The starting design was a 113-residue nanobody directed against a leucine-rich repeat domain-containing protein from Fontibacillus solani, and it had no well-defined position on that target. All structures and binding effects described here were computed, and none was measured.

Target sequence: MISVHIPEGVTTIGEAAFHFCENLEYVNIPKSMMHIGRNAFDKCNRLQTITIPSDTISIGEAAFCNKGLQSIEVDENNPYYSSEDGILFNKDKTTLLAYPSQRKRPFYLVPSSVTEIADCDRMADIGQIFIPASVTKIGDDAFLGGIVMSIQTTLRIQARMGTCLIKIKPI

Starting nanobody: DVQLQASGGGSVQAGGSLRLSCVASQNVNSFHYVGWYRQVPGSQRERVALILPDGIIYAGSVEGRFTISRDNAKNSIYLQMNNLKPEDSAVYYCRALKERPYWGQGTQVTVSS

Structure prediction before any mutation:
Amino acid sequence: MISVHIPEGVTTIGEAAFHFCENLEYVNIPKSMMHIGRNAFDKCNRLQTITIPSDTISIGEAAFCNKGLQSIEVDENNPYYSSEDGILFNKDKTTLLAYPSQRKRPFYLVPSSVTEIADCDRMADIGQIFIPASVTKIGDDAFLGGIVMSIQTTLRIQARMGTCLIKIKPI
Amino acid sequence: DVQLQASGGGSVQAGGSLRLSCVASQNVNSFHYVGWYRQVPGSQRERVALILPDGIIYAGSVEGRFTISRDNAKNSIYLQMNNLKPEDSAVYYCRALKERPYWGQGTQVTVSS
């Protein structure tokens, strides 16, 4: 098991700090961690789980954009972020921030509170995704591979993307 | 360096009220969050209430009974505790997050049945 123990007192993981740590299987995020930088764990393709402590107030774009994650857990006392079933959200679940690429399920129902799905939110391993009408913004790389989708809220919209069927049904 | 001084604890019968105060040595408006935690002996400190830039959150066990507020002119944070129950008995701590976390000293709240 290849692991990293970040000492207590470290407050920042910099941009791309663990970029290309392809054999990293475990990292201990200390309670002192406040900032996780852009692409911090990019290409950490053996990192299966990560736990976000209660004082983390910023997570950069694509921090968890890798092929190994099965679960992202957030300390319940974190006031900025939350997790549900291993999926990373902001606290009020209006933004889906990261869907772990190795969270293998036949389908996923995006919560109706969500209005935005962030960039590099890999859902390519899901058979179907159901995006509620509340979602008005989907990041450019949300579905890996550059699929771009326009969402119109006044009419029923259906789209098929790669191997995924996406049905958007405005009310 | 931020210093926090908590006060206002005491003893009260169930159903009573107390108001906790925490005075900071700096303007509390720029903190990432400020708020109150409590601890029963033998347990970890638990979150009670926080003020964030974007809102206020409460622990489920105190929602509707406790109100957190701040006064930026006095560098102070308050916790109004109403309808107190014996399970609210604990040492209460104020906490502020800036470049690192800062804690006030504890103030004891005891609620008798």

Residues are numbered sequentially along each chain, not by an antibody scheme. Mutations always refer to the nanobody, and each step was built on, and compared with, the best design so far.

The first step, Val28→Ile/Tyr33→Phe/Lys98→Ser, left predicted affinity about level. In CDR1, Phe33 lay against target Pro79 and Ile28 made no lasting contact, while Ser98 in CDR3 grazed target Met34. The mutations were not kept.

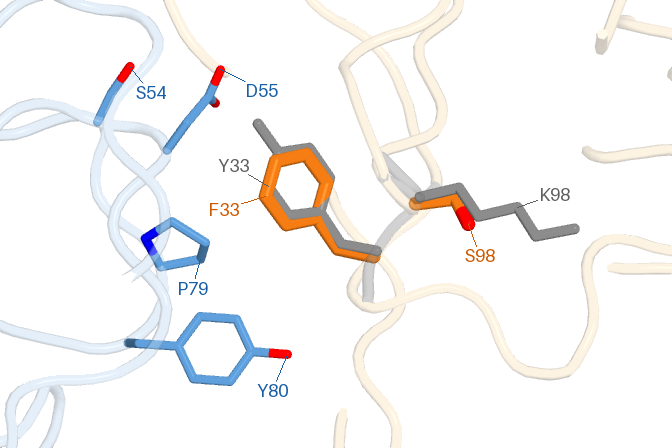
Tyr33→Phe and Lys98→Ser with target Asp55, Pro79 and Tyr80, showing old side chains in gray, new ones in orange and target residues in blue. Throughout, dashed lines are the polar contacts of just the one model drawn; the description keeps to bonds found in a majority of the models.

Ile57→Leu/Arg95→Tyr/Leu97→His came out behind in the prediction. The mutations reshaped a CDR2 side chain and put two rings into CDR3, but neither parent nor variant was reliably placed, so contacts could not explain the decline.

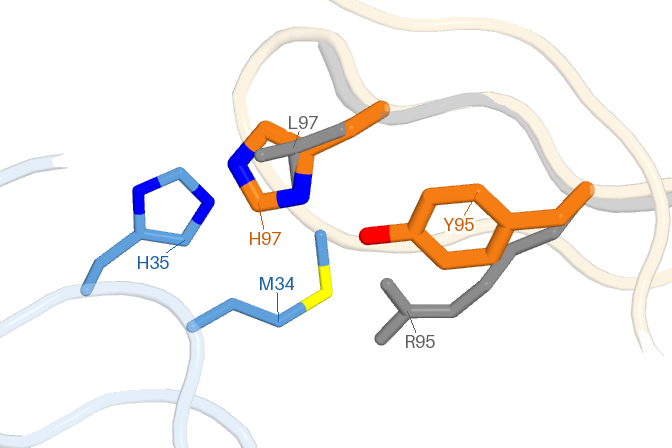
Leu97→His and Arg95→Tyr near target Met34 and His35, with the old binder laid onto the new pose.

Leu52→Arg, in CDR2, was inferior by the score. The binding mode remained uncertain, although the result suggested that a long, charged side chain suited this position less well than a hydrophobic one.

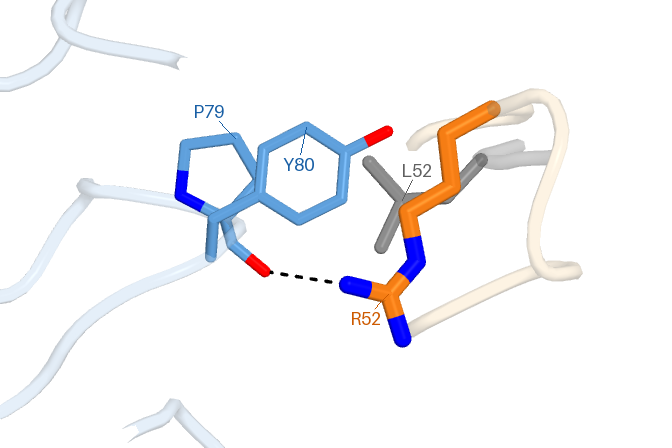
Leu52→Arg with target Pro79 and Tyr80.

With Leu50→Ile/Pro53→Tyr/Glu99→Pro, predicted affinity fell. Removing a proline from CDR2 and adding one to CDR3 could have altered both loops, but no dependable placement emerged to identify a cause.

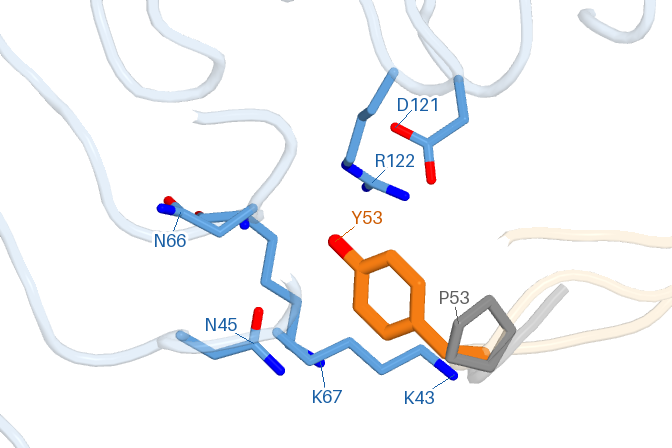
Pro53→Tyr near target Lys43, Asn66 and Asp121, with the old binder laid onto the new pose.

Leu52→Ile finished roughly even in the prediction and was set aside. Ile52 rested on target Pro79, a reasonable pairing of nonpolar groups, but the shifted branch offered no evident advantage.

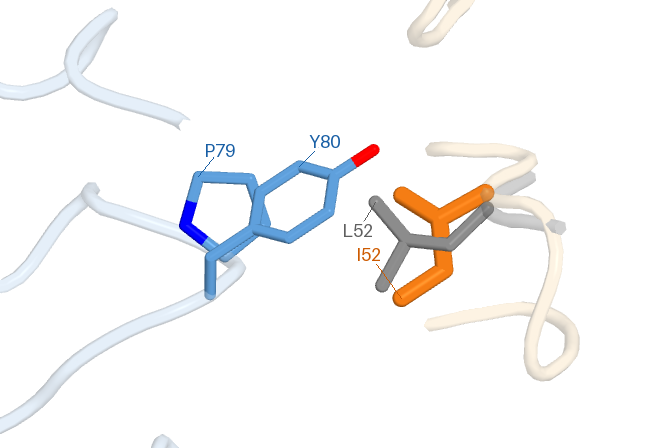
Leu52→Ile with target Pro79 and Tyr80.

Leu97→Met scored about the same as its parent and was also left out. A more flexible hydrophobic side chain in CDR3 did not settle the nanobody onto the target.

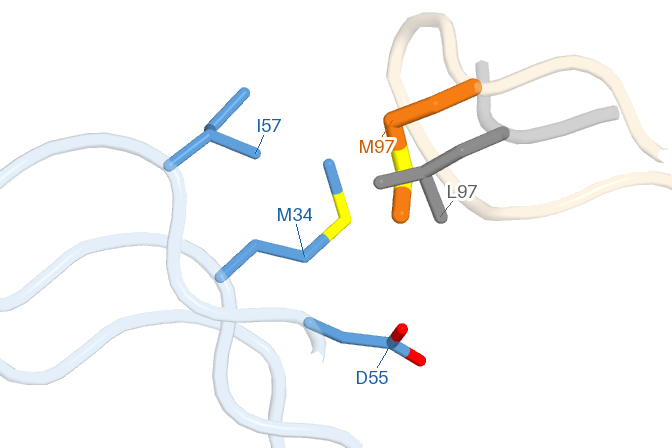
Leu97→Met with target Met34, Asp55 and Ile57.

Ile57→Val came out ahead in the prediction and became the best design so far. The previously unplaced nanobody now took up a position in which Val57 of CDR2 lightly touched target Pro79 and Lys91. Valine is one carbon smaller than isoleucine, so the trim may have let CDR2 approach these target loops.

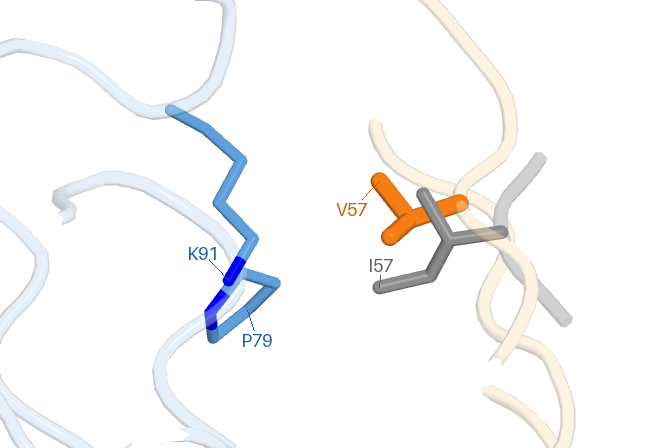
Ile57→Val with target Pro79 and Lys91.

Predicted affinity rose with Leu50→Val, which was carried forward. This CDR2 position packed against target Pro79 both before and after, and the gains appeared elsewhere. In the framework, the Arg45 backbone formed a hydrogen bond to target Asn77, and Arg47 formed one to the backbone of target Glu76. Val57 also settled against target Lys91. The shorter side chain plausibly allowed the whole face to sit closer.

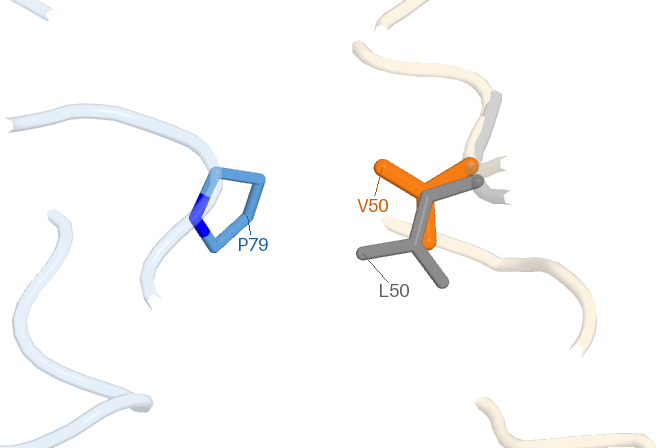
Leu50→Val with target Pro79.

Leu52→Ala/Leu97→Ile/Glu99→Arg fell far behind in the prediction, and the defined pose disappeared. Leu52 had covered target Pro79 and Tyr80, Leu97 had lain against target Met34 and Asp55, and Glu99 had only brushed target Thr11 and Met34. Disturbing two packing sites was a likely cause, though the mutations could not be separated.

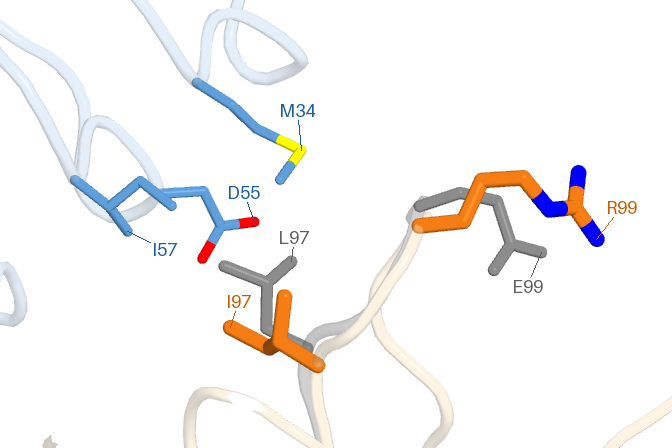
Leu97→Ile and Glu99→Arg near target Met34, Asp55 and Ile57, with the variant laid onto the earlier pose.

His32→Phe/Tyr33→Phe/Glu99→Tyr was greatly inferior by the score, with no reliable placement. In CDR1, His32 had packed on target Ile57 and made a backbone hydrogen bond to target Tyr80. Tyr33 had hydrogen-bonded to target Asp55 and leaned on target Pro79 and Tyr80. Both mutations there removed polar groups while CDR3 gained a bulky ring, and no single change could be blamed.

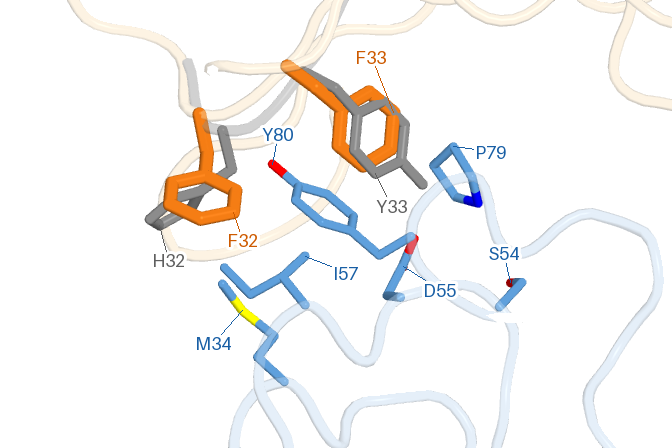
His32→Phe and Tyr33→Phe near target Asp55, Ile57, Pro79 and Tyr80, with the variant laid onto the earlier pose.

The reversion Val57→Ile sent predicted affinity sharply down. Val57 had packed against target Lys91, and restoring one carbon was enough to leave the nanobody without a clear pose, supporting the inference that space here was tight.

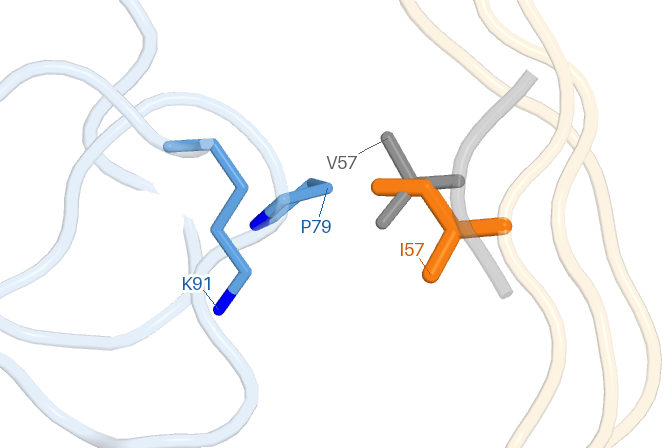
Val57→Ile with target Pro79 and Lys91.

Pro53→Lys was superior by the score and was retained. Like the proline, Lys53 in CDR2 made only glancing contact with target Tyr80, but framework Arg47 gained a hydrogen bond to the backbone of target Asn77. The benefit therefore seemed indirect, perhaps arising from a less constrained loop.

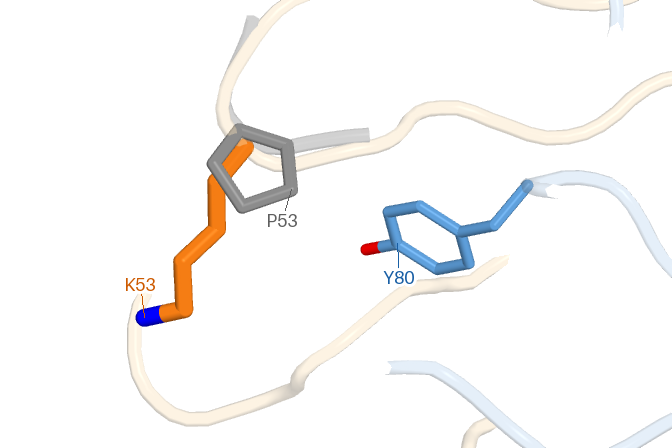
Pro53→Lys with target Tyr80.

Arg95→Tyr/Leu97→Tyr/Glu99→Trp came out far behind in the prediction, with no settled binding mode. Three large aromatics in CDR3 replaced Arg95's salt bridge to target Asp55, Leu97's packing on target Met34 and Asp55, and the faint contacts of Glu99. Lost charge pairing and crowding could both have contributed.

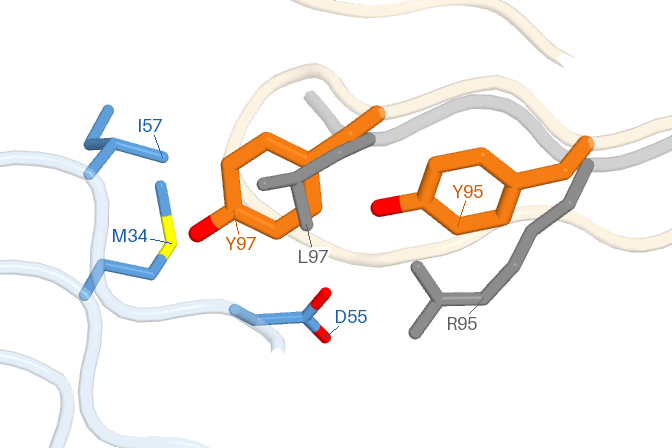
Leu97→Tyr and Arg95→Tyr near target Met34, Asp55 and Ile57, with the variant laid onto the earlier pose.

Under Leu97→Pro, predicted affinity fell steeply and the pose became uncertain. Proline restricts the backbone and lacks leucine's reach, so it probably could not reproduce the packing against target Met34 and Asp55.

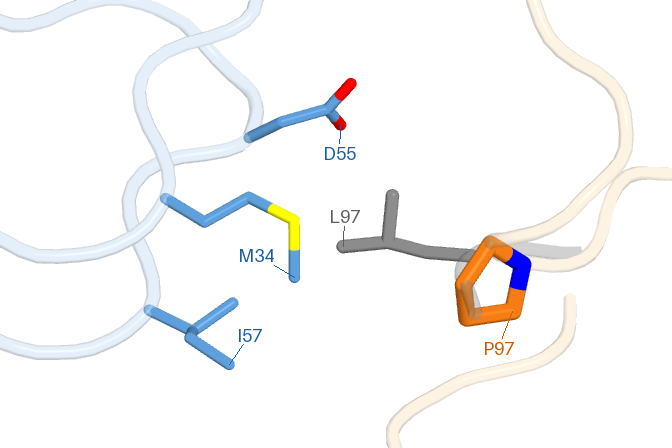
Leu97→Pro near target Met34, Asp55 and Ile57, with the variant laid onto the earlier pose.

Tyr33→Asn/Leu52→Tyr/Val57→Pro was far inferior by the score and could not be reliably placed. Tyr33 and Leu52 had shared target Pro79 and Tyr80, with Tyr33 also reaching target Asp55 and Ile57, while Val57 had met target Lys91. A small polar residue, a larger ring and a backbone constraint thus altered three packing positions together.

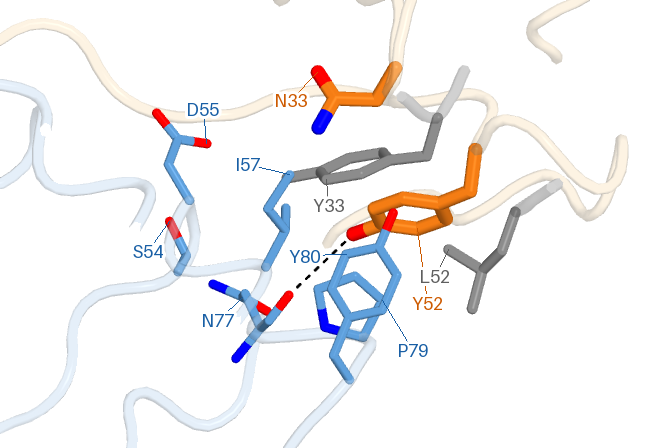
Tyr33→Asn and Leu52→Tyr with target Asp55, Ile57, Pro79 and Tyr80.

Tyr33→Ala on its own produced a large fall in predicted affinity. The hydrogen bond to target Asp55 and the packing on target Ile57, Pro79 and Tyr80 shrank to a slight touch on Tyr80. Arg47 also lost its packing and a hydrogen bond at target Asn77, and Val50 left target Pro79. The ring apparently braced the wider interface.

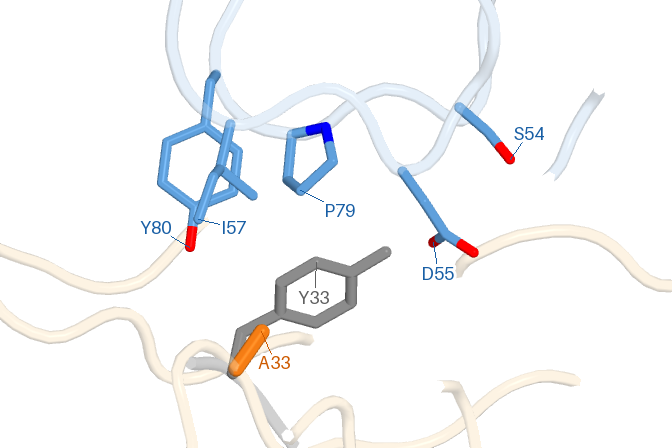
Tyr33→Ala with target Asp55, Ile57, Pro79 and Tyr80.

Tyr33→Phe/Val34→Ile/Asp54→Ser came out ahead in the prediction and was adopted. Phe33 stayed against target Pro79 and Tyr80 but gave up the hydrogen bond to target Asp55 and the contact with target Ile57, suggesting that the ring mattered more than the hydroxyl. The nanobody's position 34, in CDR1, had no persistent target contact before or after, and its position 54, in CDR2, lost a faint one with target Tyr80. The contacts did not account for the gain, and no mutation could be credited alone.

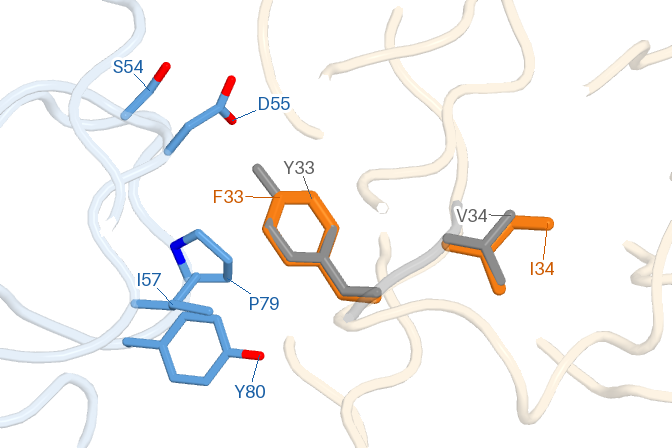
Tyr33→Phe and Val34→Ile with target Asp55, Ile57, Pro79 and Tyr80.

Leu97→Ile was much inferior by the score. Ile97 kept target Met34 but no longer reached target Asp55, and a new contact between Phe33 and target Ile57 did not compensate. Since the two residues are isomers, shape probably mattered, with a branch next to the backbone fitting this site poorly.

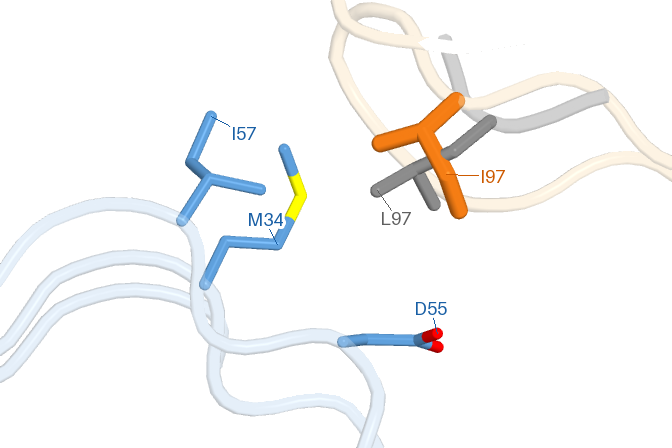
Leu97→Ile with target Met34, Asp55 and Ile57.

The best design overall therefore carried Tyr33→Phe/Val34→Ile/Leu50→Val/Pro53→Lys/Asp54→Ser/Ile57→Val. It was far ahead of the starting design in the prediction and had a confidently modelled interface.

Final nanobody: DVQLQASGGGSVQAGGSLRLSCVASQNVNSFHFIGWYRQVPGSQRERVAVILKSGIVYAGSVEGRFTISRDNAKNSIYLQMNNLKPEDSAVYYCRALKERPYWGQGTQVTVSS

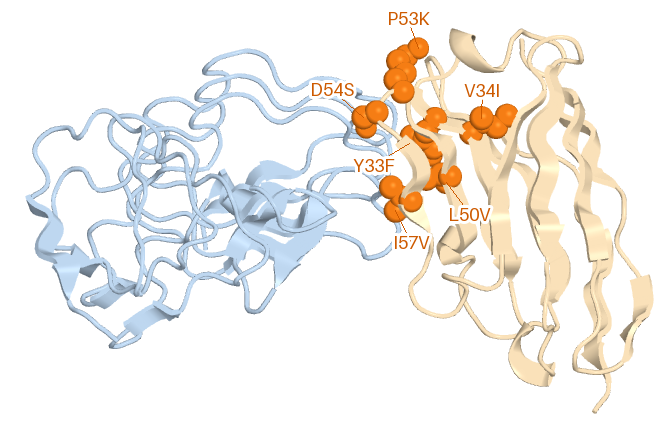
The final complex, with the target in pale blue, the nanobody in pale orange and side chains that differ from the start as orange spheres.

The predictions favored a closely fitted, hydrophobic surface around the target loop bearing Pro79 and Tyr80. On the nanobody, this meant an aromatic ring at 33, leucine at 52 and compact valines at 50 and 57, the latter against target Lys91. Nanobody His32 added packing on target Ile57 and a backbone hydrogen bond to target Tyr80. Lysine was preferred to proline at nanobody position 53, despite making little contact.

Polar contacts flanked this core. Framework Arg45 and Arg47 hydrogen-bonded to the target's Glu76–Asn77 segment, although Arg47 also lay near the like charge of target Lys91. In CDR3, Arg95 paired with target Asp55, and Leu97 spanned target Met34 and Asp55. Arg45 and Arg47 were never mutated, and His32 and Arg95 only in combination, so their importance rested mainly on modelled contacts.

The predictions argued against removing the ring at nanobody position 33, placing arginine at 52, enlarging the valines at 50 or 57, or substituting isoleucine or proline at 97. Loading CDR3 with large aromatics was also disfavored. On this target, the computed results rewarded side chains of just the right size and shape over added bulk.